# Mutating a minibinder against a cupin domain-containing protein

The target is a cupin domain-containing protein.

Target sequence: MNANVAEQGRAAWPDSIRKEFDANQFNGRVGTRLLSETDRVRVWEIRLAPGERIGFHRHVLDYFWTAVTPGRAQSHAEDGTIVEAIYSAGETRHFVYGKGEYKIHDLENVGDSDLWFTTVEFLDSASAPLELGHDRQSETSSERDGSRSTLEL

Starting minibinder: NREEDIETLREYLQKVREIARHYPRGSEAYRQIRELYERMEEAIRAKDPSILHRSEKILRKIALVLLQLSGQPQGRRDQETILEMLRFFGQ

Computed backbone of the complex, before any changes:
């Protein structure tokens, strides 16, 4: 039932958006640039000029974001909804995810100035971190998760 | 802050309750919205650490229920109310 409703909602999306969603189901890159990573956190930047997008990505870790600048964005989510958001500079929001919980969405800058966030993911969360490549889900099946935490930007 | 976020979610919960009352008690729309309202109320009362994520998911499901009713003015207005709430969660 929920899958049918979500699929119906996504059917109204442009074809390019649906194809991107399908191709990025396990994309762990939740920002436009990885700024740093320790054994405890991943720190990301999202920086989008007017009209730019960060494509679909999957949140599975606890995280917070802080808006560096005010701005306005639009996103599509996995359930087929499309939402606009308006941000104030300094605005910060925390999310905690239980095991198996996730959100998949994109983000487009629909405002007139740069949209700029920092995002901090917590590596010690209920779910394991995703590899920072979509095709690497098979590597998490047993004992190799920690060996591939190094990121390339 | 967390206390302000919870106060905001309580305001949203009250509005969801009002939205449910726009639909006949025997309708599928009423049943679905009421069930989702009760899940959100429970998460708030339990001070669930995942409250923001779970409230967002619940409100999105309500928006989808209301989307199927948006051919009529009341359904469209109610859906717009829920979409406004969703702005709170951001990315």
């Amino acid at each position: 039932m929920n899958a049918n409703v979500a699929e119906q909602g996504r059917a109204a999306w442009p074809d390019s958006i649906r194809k991107e969603f399908d191709a990025n189901q396990f994309n762990g890159r939740v920002g436009t640039r990885l700024l740093s990573e320790t054994d405890r956190v991943r720190v990301w930047e999202i920086r989008l000029a007017p009209g730019e997008r960060i494509g679909f990505h999957r949140h599975v870790l606890d995280y917070f974001w802080t808006a560096v600048t005010p701005g306005r964005a639009q996103s599509h989510a996995e359930d087929g909804t499309i939402v606009e958001a308006i941000y104030s500079a300094g605005e910060t929001r925390h999310f905690v995810y239980g095991k198996g919980e996730y959100k998949i969405h994109d983000l487009e800058n629909v405002g007139d100035s740069d949209l700029w966030f920092t995002t901090v993911e917590f590596l010690d969360s209920a779910s394991a971190p995703l590899e920072l490549g979509h095709d690497r889900q098979s590597e998490t099946s047993s004992e190799r998760d920690g060996s591939r935490s190094t990121l390339e930007l | 802050n967390r206390e302000e976020d919870i106060e905001t979610l309580r305001e949203y919960l009250q509005k969801v309750r009002e939205i449910a009352r726009h639909y006949p008690r025997g309708s599928e729309a009423y049943r679905q919205i009421r069930e989702l309202y009760e899940r959100m109320e429970e998460a708030i009362r339990a001070k669930d650490p995942s409250i923001l994520h779970r409230s967002e998911k619940i409100l999105r499901k309500i928006a989808l229920v209301l989307l199927q009713l948006s051919g009529q003015p009341q359904g469209r207005r109610d859906q717009e109310t829920i979409l406004e709430m969703l702005r709170f969660f951001g990315q």

All structures and binding effects described here are computed, and none has been measured.

## Ile53, Ser61 and His91

How does the binder fare with isoleucine in place of His53 and serine in place of Lys61, both in helix 3, plus histidine in place of the terminal Gln91?

This mutant is expected to be a weaker binder than the parent, meaning the best design so far, here the starting one. Ile53 keeps contact with the target's Tyr97 but not Glu101, while Ser61 picks up Met1. Gln91 lay against the target's Trp65, Leu107 and Phe117, its backbone hydrogen bonded to Tyr63, Trp65 and Tyr87; histidine only packs against His105 and Leu107. The lost bonds may matter, but no mutation is isolated.

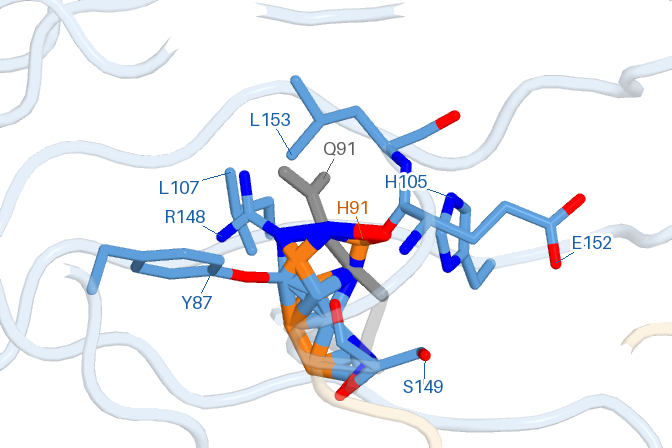
Histidine in place of Gln91 near the target's Tyr87, His105 and Leu107, with the old binder overlaid on the new pose (old side chain gray, new orange, target residues blue). In every panel, a dashed line is a polar contact in that particular model; the discussion ignores those that don't recur across predictions.

## Ile61 and Leu88

What follows from isoleucine in place of Lys61 and, in helix 4, leucine in place of Phe88?

The pair is computed to be unfavorable, and the mutant cannot be placed reliably on the target. Lys61 had no consistent partner, whereas Phe88 rested against the target's Arg93 and bonded to it through its backbone. Losing that ring is a plausible, unproven cause.

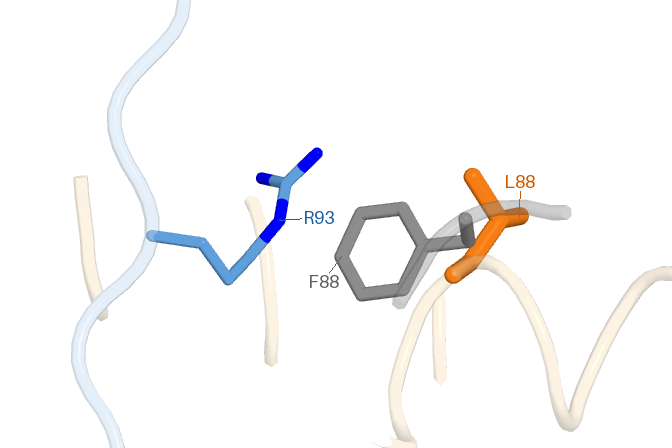
Leucine in place of Phe88, overlaid on the parent's pose beside the target's Arg93.

## Trp57 and Tyr60

How does helix 3 respond to tryptophan in place of Lys57 and tyrosine in place of Arg60?

The modelled interface deteriorates sharply, leaving no dependable pose. Lys57 formed a salt bridge with the target's Glu78 and a hydrogen bond to the Tyr102 backbone; Arg60 paired with Asp79 and bonded to Thr81. Neutral aromatic rings probably cannot replace positive charges at this acidic loop.

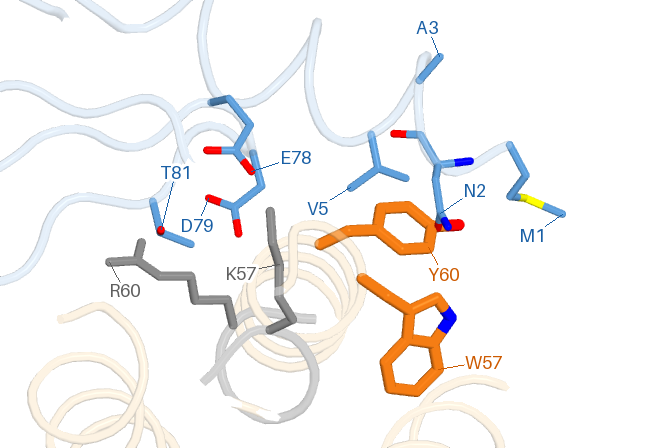
Tryptophan in place of Lys57 and tyrosine in place of Arg60, overlaid on the parent's pose near the target's Glu78, Asp79 and Thr81.

## Asn52

What does asparagine in place of Leu52, early in helix 3, do?

The mutant is predicted to bind more tightly and becomes the parent. Leucine lay against the target's Arg93 and Phe95. Asparagine gives up Arg93, keeps Phe95 and adds a hydrogen bond to the His94 backbone. Its small amide seems suited to polar backbone groups on this strand, which leucine cannot satisfy.

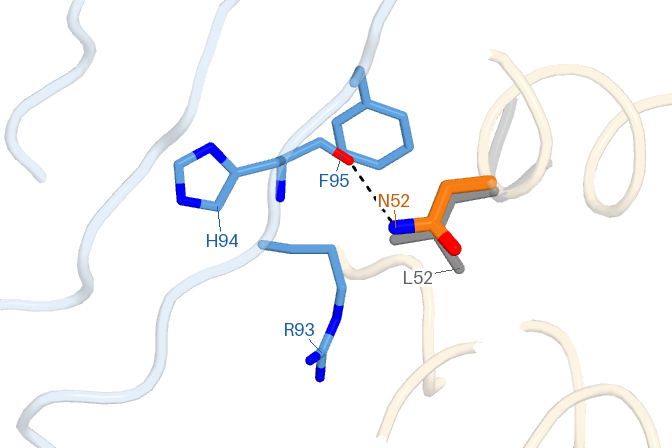
Asparagine in place of Leu52, with the target's Arg93, His94 and Phe95.

## His52 and Met90

What happens with histidine in place of Asn52 and methionine in place of Gly90, in the binder's tail?

A much weaker binder is expected, and its position is uncertain. The asparagine that bonded to the target's His94 is gone, and Gly90, which only grazed Trp65, Ala85 and Tyr87, acquires a long side chain. Either a disrupted bond or crowding could be responsible.

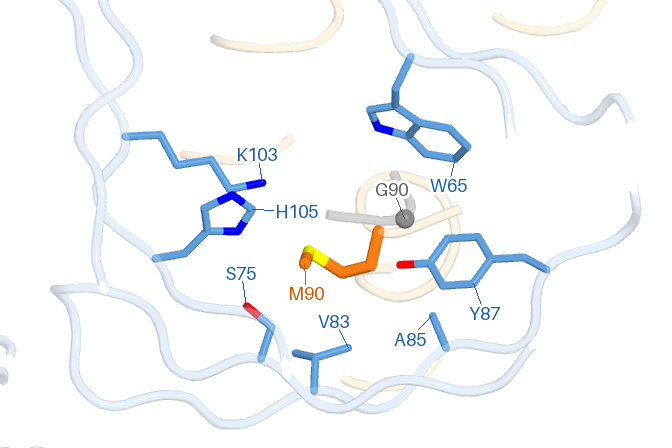
Methionine in place of Gly90, near the target's Trp65, Ala85 and Tyr87.

## Glu5, Arg50 and Val91

What is the effect of glutamate in place of Asp5 in helix 1, arginine in place of Ser50 in the loop before helix 3, and valine in place of Gln91?

The modelled interface improves, and all three are carried forward. Glu5 preserves the salt bridge to the target's Arg93. Arg50 packs against Val96, whose backbone serine had hydrogen bonded. Position 91 shifts from Trp65, Leu107 and Phe117 to Ser75 and Leu107, with a backbone bond to Tyr87. Added nonpolar character may help, though the credit cannot be divided.

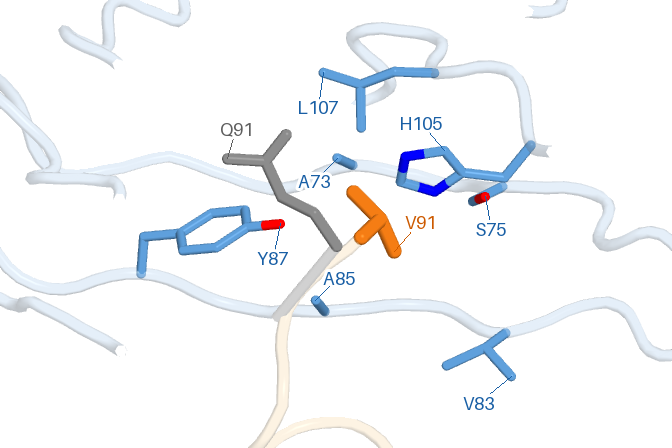
Valine in place of Gln91, near the target's Ser75, Tyr87 and Leu107.

## His91

How does histidine in place of Val91 compare on its own?

This mutation is computed to be unfavorable. The residue leaves the target's Ser75 and Tyr87, packs against Trp65, His105, Leu107 and Phe117, and forms backbone bonds to Tyr63 and His105. These broader contacts do not explain the result; perhaps burying a polar ring costs more than it returns.

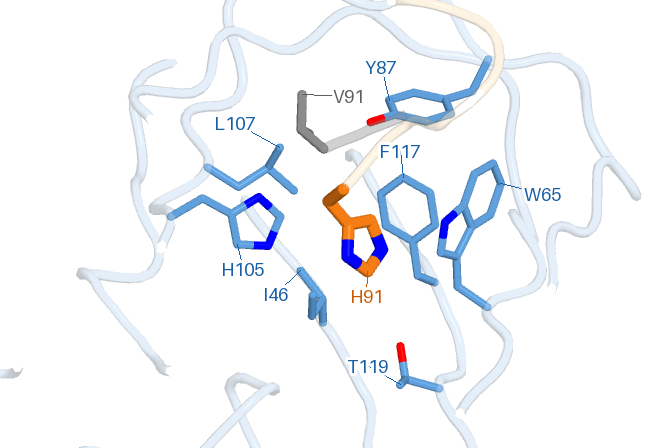
Histidine in place of Val91, among the target's Trp65, His105, Leu107 and Phe117.

## Arg5, Lys50 and Tyr89

What comes of arginine in place of Glu5, lysine in place of Arg50 and, in the tail, tyrosine in place of Phe89?

Binding is predicted to be far weaker, with no trustworthy pose. In the parent these positions meet the target's Arg93, Val96 and Phe95, respectively. Reversing the charge at position 5 could turn a salt bridge into repulsion, although the other mutations may contribute.

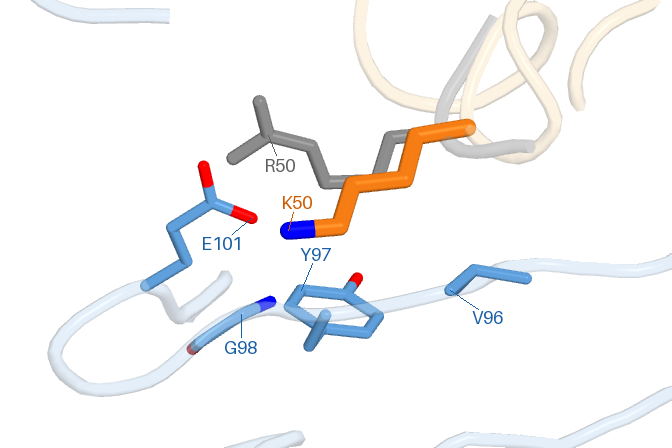
Lysine in place of Arg50, near the target's Val96, Tyr97 and Glu101.

## Val49

What does valine in place of Pro49 do in the loop before helix 3?

The modelled interface deteriorates greatly. Both residues merely brush the target's Val96, yet the binder's Lys57 loses its links to Glu78 and the Tyr102 backbone. Proline's restricted backbone may help position the helix that follows.

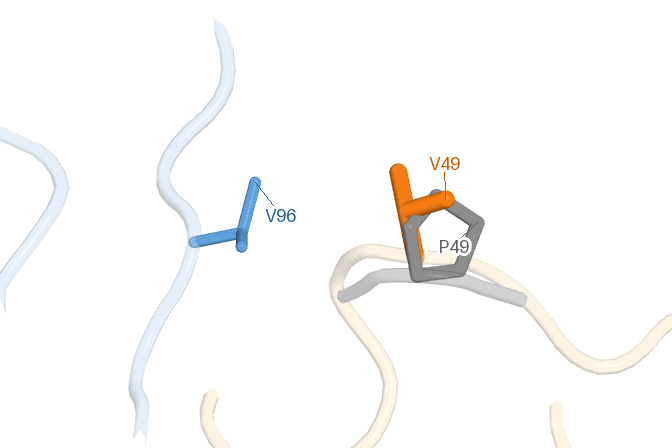
Valine in place of Pro49, beside the target's Val96.

## Leu52 and His91

How does leucine in place of Asn52 combine with histidine in place of Val91?

The combination is computed to be highly unfavorable. Leucine keeps the target's Phe95 but cannot bond to the His94 backbone, and the binder's Phe89 loses its own contact with Phe95. His91 again sits among Trp65, His105, Leu107 and Phe117. The decline exceeds that with histidine alone, supporting the value of Asn52.

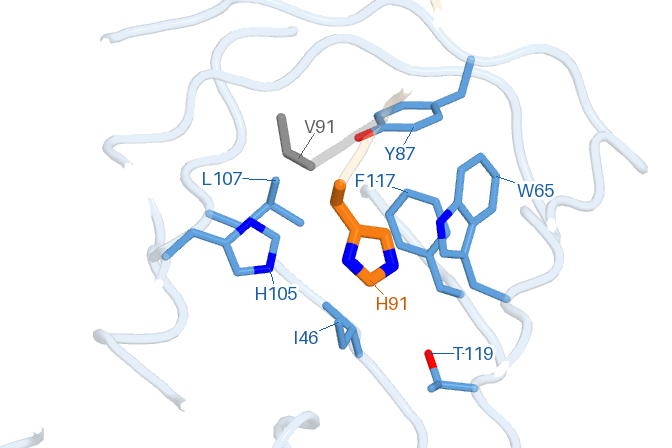
Histidine in place of Val91, with the target's Trp65, Tyr87, His105 and Leu107.

## Tyr60 and Trp61

What if helix 3 carries tyrosine in place of Arg60 and tryptophan in place of Lys61?

This mutant is predicted to bind much more weakly, and its placement is unresolved. Lys61 only skimmed the target's Met1, but Arg60 engaged Asp79 and Thr81. Lys57 is retained this time, so suspicion falls on the missing arginine, though tryptophan's bulk could also interfere.

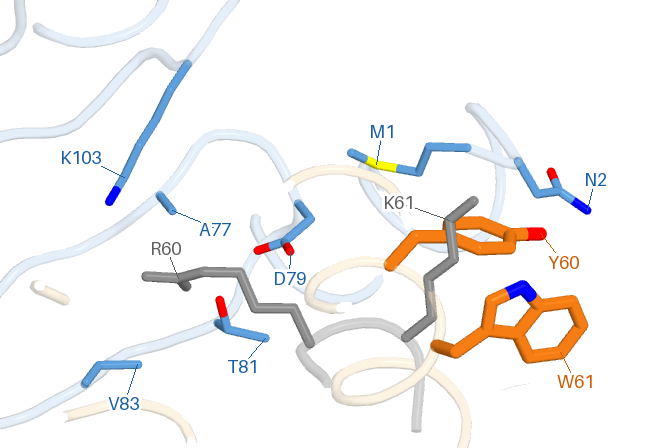
Tyrosine in place of Arg60 and tryptophan in place of Lys61, overlaid on the parent's pose near the target's Met1, Asp79 and Thr81.

## Leu50 and Ala60

How do leucine in place of Arg50 and alanine in place of Arg60 affect the design?

The result is expected to be a far weaker binder, without a credible pose. Leucine might still cover the target's Val96, but alanine cannot bond to Asp79 or Thr81. Since both small and large replacements accompany steep declines, Arg60's charge and reach probably matter, though it is never changed alone.

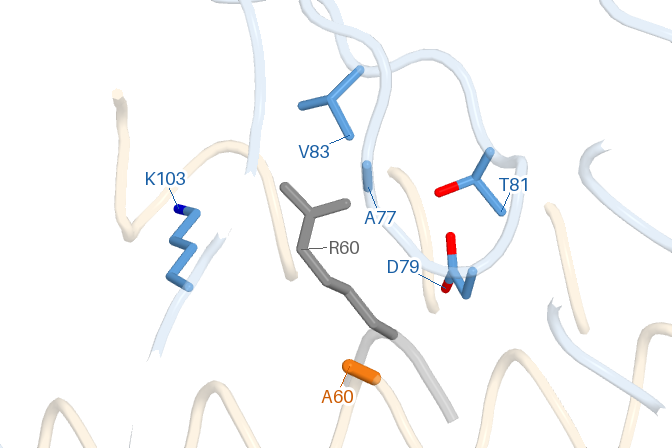
Alanine in place of Arg60, near the target's Asp79, Thr81 and Lys103.

## Phe49

What about phenylalanine in place of Pro49?

It is computed to be very unfavorable, and no reliable complex emerges. Proline's faint contact with the target's Val96 hardly accounts for this. Together with the valine mutant, the result suggests that proline serves the binder's own shape.

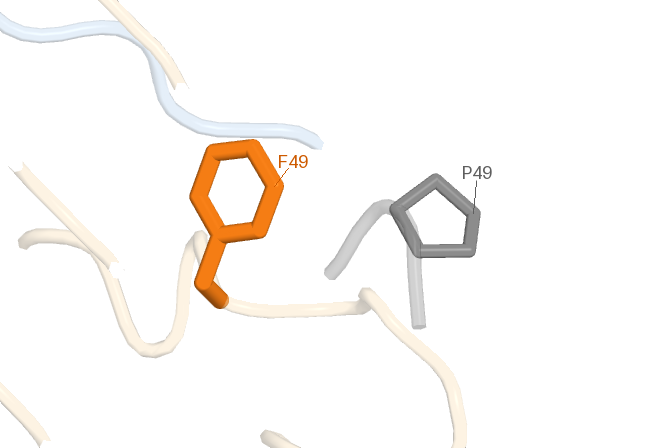
Phenylalanine in place of Pro49, overlaid on the parent's pose, with no target residue near enough to show.

## His50, Arg53 and Val83

What results from histidine in place of Arg50, arginine in place of His53 and, in helix 4, valine in place of the binder's Leu83?

The modelled interface deteriorates severely, and the pose becomes doubtful. Arg50 and His53 covered the target's Val96, Tyr97 and Glu101, while Leu83 scarcely reached Ile82. Exchanging a ring and a long side chain may spoil the fit along that loop, but the cause is not isolated.

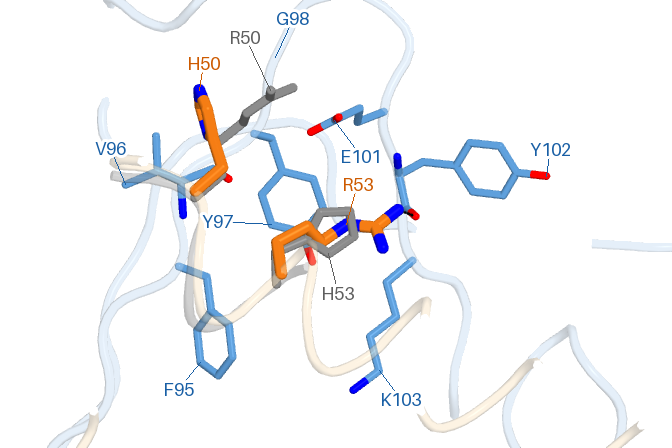
Histidine in place of Arg50 and arginine in place of His53, near the target's Val96, Tyr97 and Glu101.

## Ala75 and Ile89

How does the binder do with alanine in place of Gly75, in helix 4, and isoleucine in place of Phe89?

It is expected to be a stronger binder, and both mutations join the parent. Position 75 has no lasting target contact either way, and Ile89 leaves the target's Phe95 and only grazes Arg93. Elsewhere, the binder's His53 gains hydrogen bonds to Glu101 and the Val96 backbone, and Arg60 packs against Thr81. Glu56 and Phe88 lose some packing, and Val91 its bond to Tyr87. The benefit may be indirect, through alanine steadying the helix or isoleucine letting the binder settle differently.

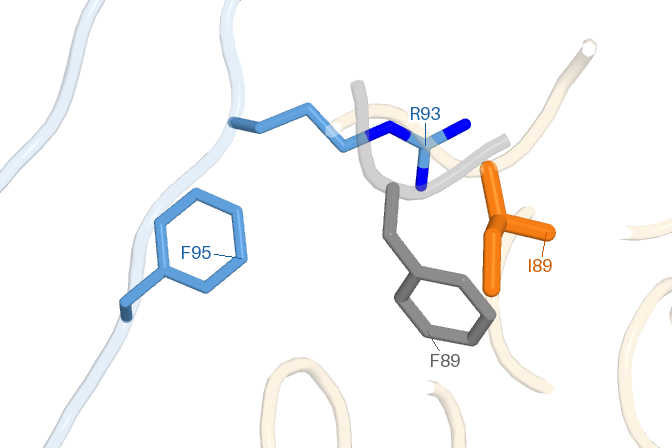
Isoleucine in place of Phe89, near the target's Arg93 and Phe95.

## Met86

What does methionine in place of Leu86 do in helix 4?

The mutant is predicted to bind more weakly. Both side chains rest on the target's Val83, so the contacts offer no explanation. Methionine's greater flexibility may make it costlier to hold in place.

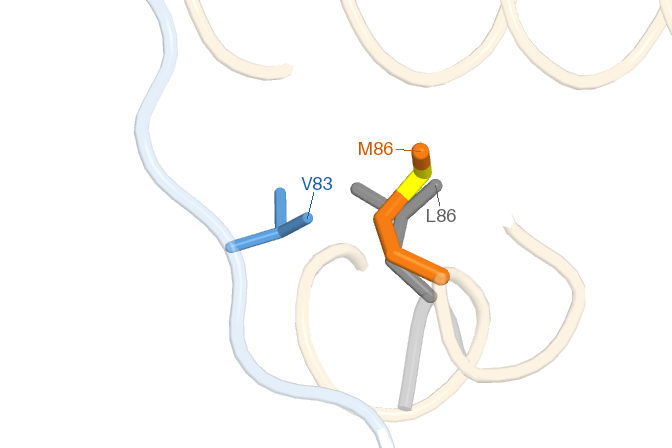
Methionine in place of Leu86, against the target's Val83.

## Lys52, Lys54 and Gln56

How does helix 3 respond to lysine in place of Asn52, lysine in place of Arg54 and glutamine in place of Glu56?

Together they are computed to be strongly unfavorable, with no convincing pose. The parent's residues bonded to the target's His94 backbone, Glu101 and Lys103, respectively. Lys54 keeps its charge, but Gln56 cannot form a salt bridge and Lys52 brings positive charge near the target's Arg93. Any of these changes could contribute.

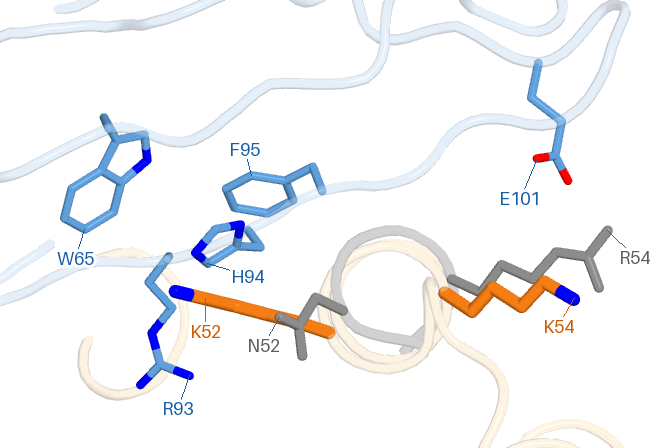
Lysine in place of Asn52 and of Arg54, overlaid on the parent's pose near the target's Arg93, His94 and Glu101.

## What the target wants from a binder

The best design carries Glu5, Arg50, Asn52, Ala75, Ile89 and Val91. It is predicted to bind far more tightly than the starting design, with a confidently modelled interface.

Final sequence: NREEEIETLREYLQKVREIARHYPRGSEAYRQIRELYERMEEAIRAKDPRINHRSEKILRKIALVLLQLSGQPQARRDQETILEMLRFIGV

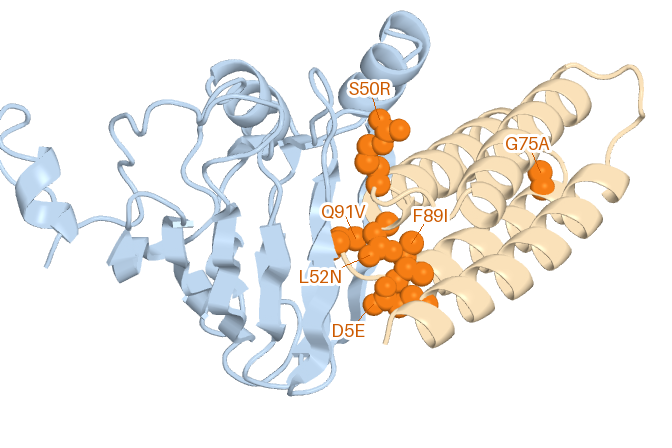
The final complex, with the target pale blue, the binder pale orange and side chains that differ from the start as orange spheres.

The predictions favor a polar helix 3 with matched charges: the binder's Arg54, Lys57 and Arg60 face the target's Glu101, Glu78 and Asp79, and its Glu56 faces Lys103. Asn52 and His53 supply hydrogen bonds to the target's backbone at His94 and Val96, with the small amide at 52 directly supported by a single mutation.

Around that helix, the models favor an acid at binder position 5 for the target's Arg93, and leucine at 86 against Val83. The binder's Arg50 covers Val96, while its Arg87 and Phe88 meet the target's strand at Glu84 and Ile86. Compact valine is preferred to histidine at 91, and position 89 need not be aromatic.

The predictions argue against replacing Pro49, despite its minimal contact, or putting methionine at 86. On the less direct evidence of combined mutations, they also discourage removing the charges of helix 3, putting aromatic rings at 57 or 60, and reversing the charge at 5.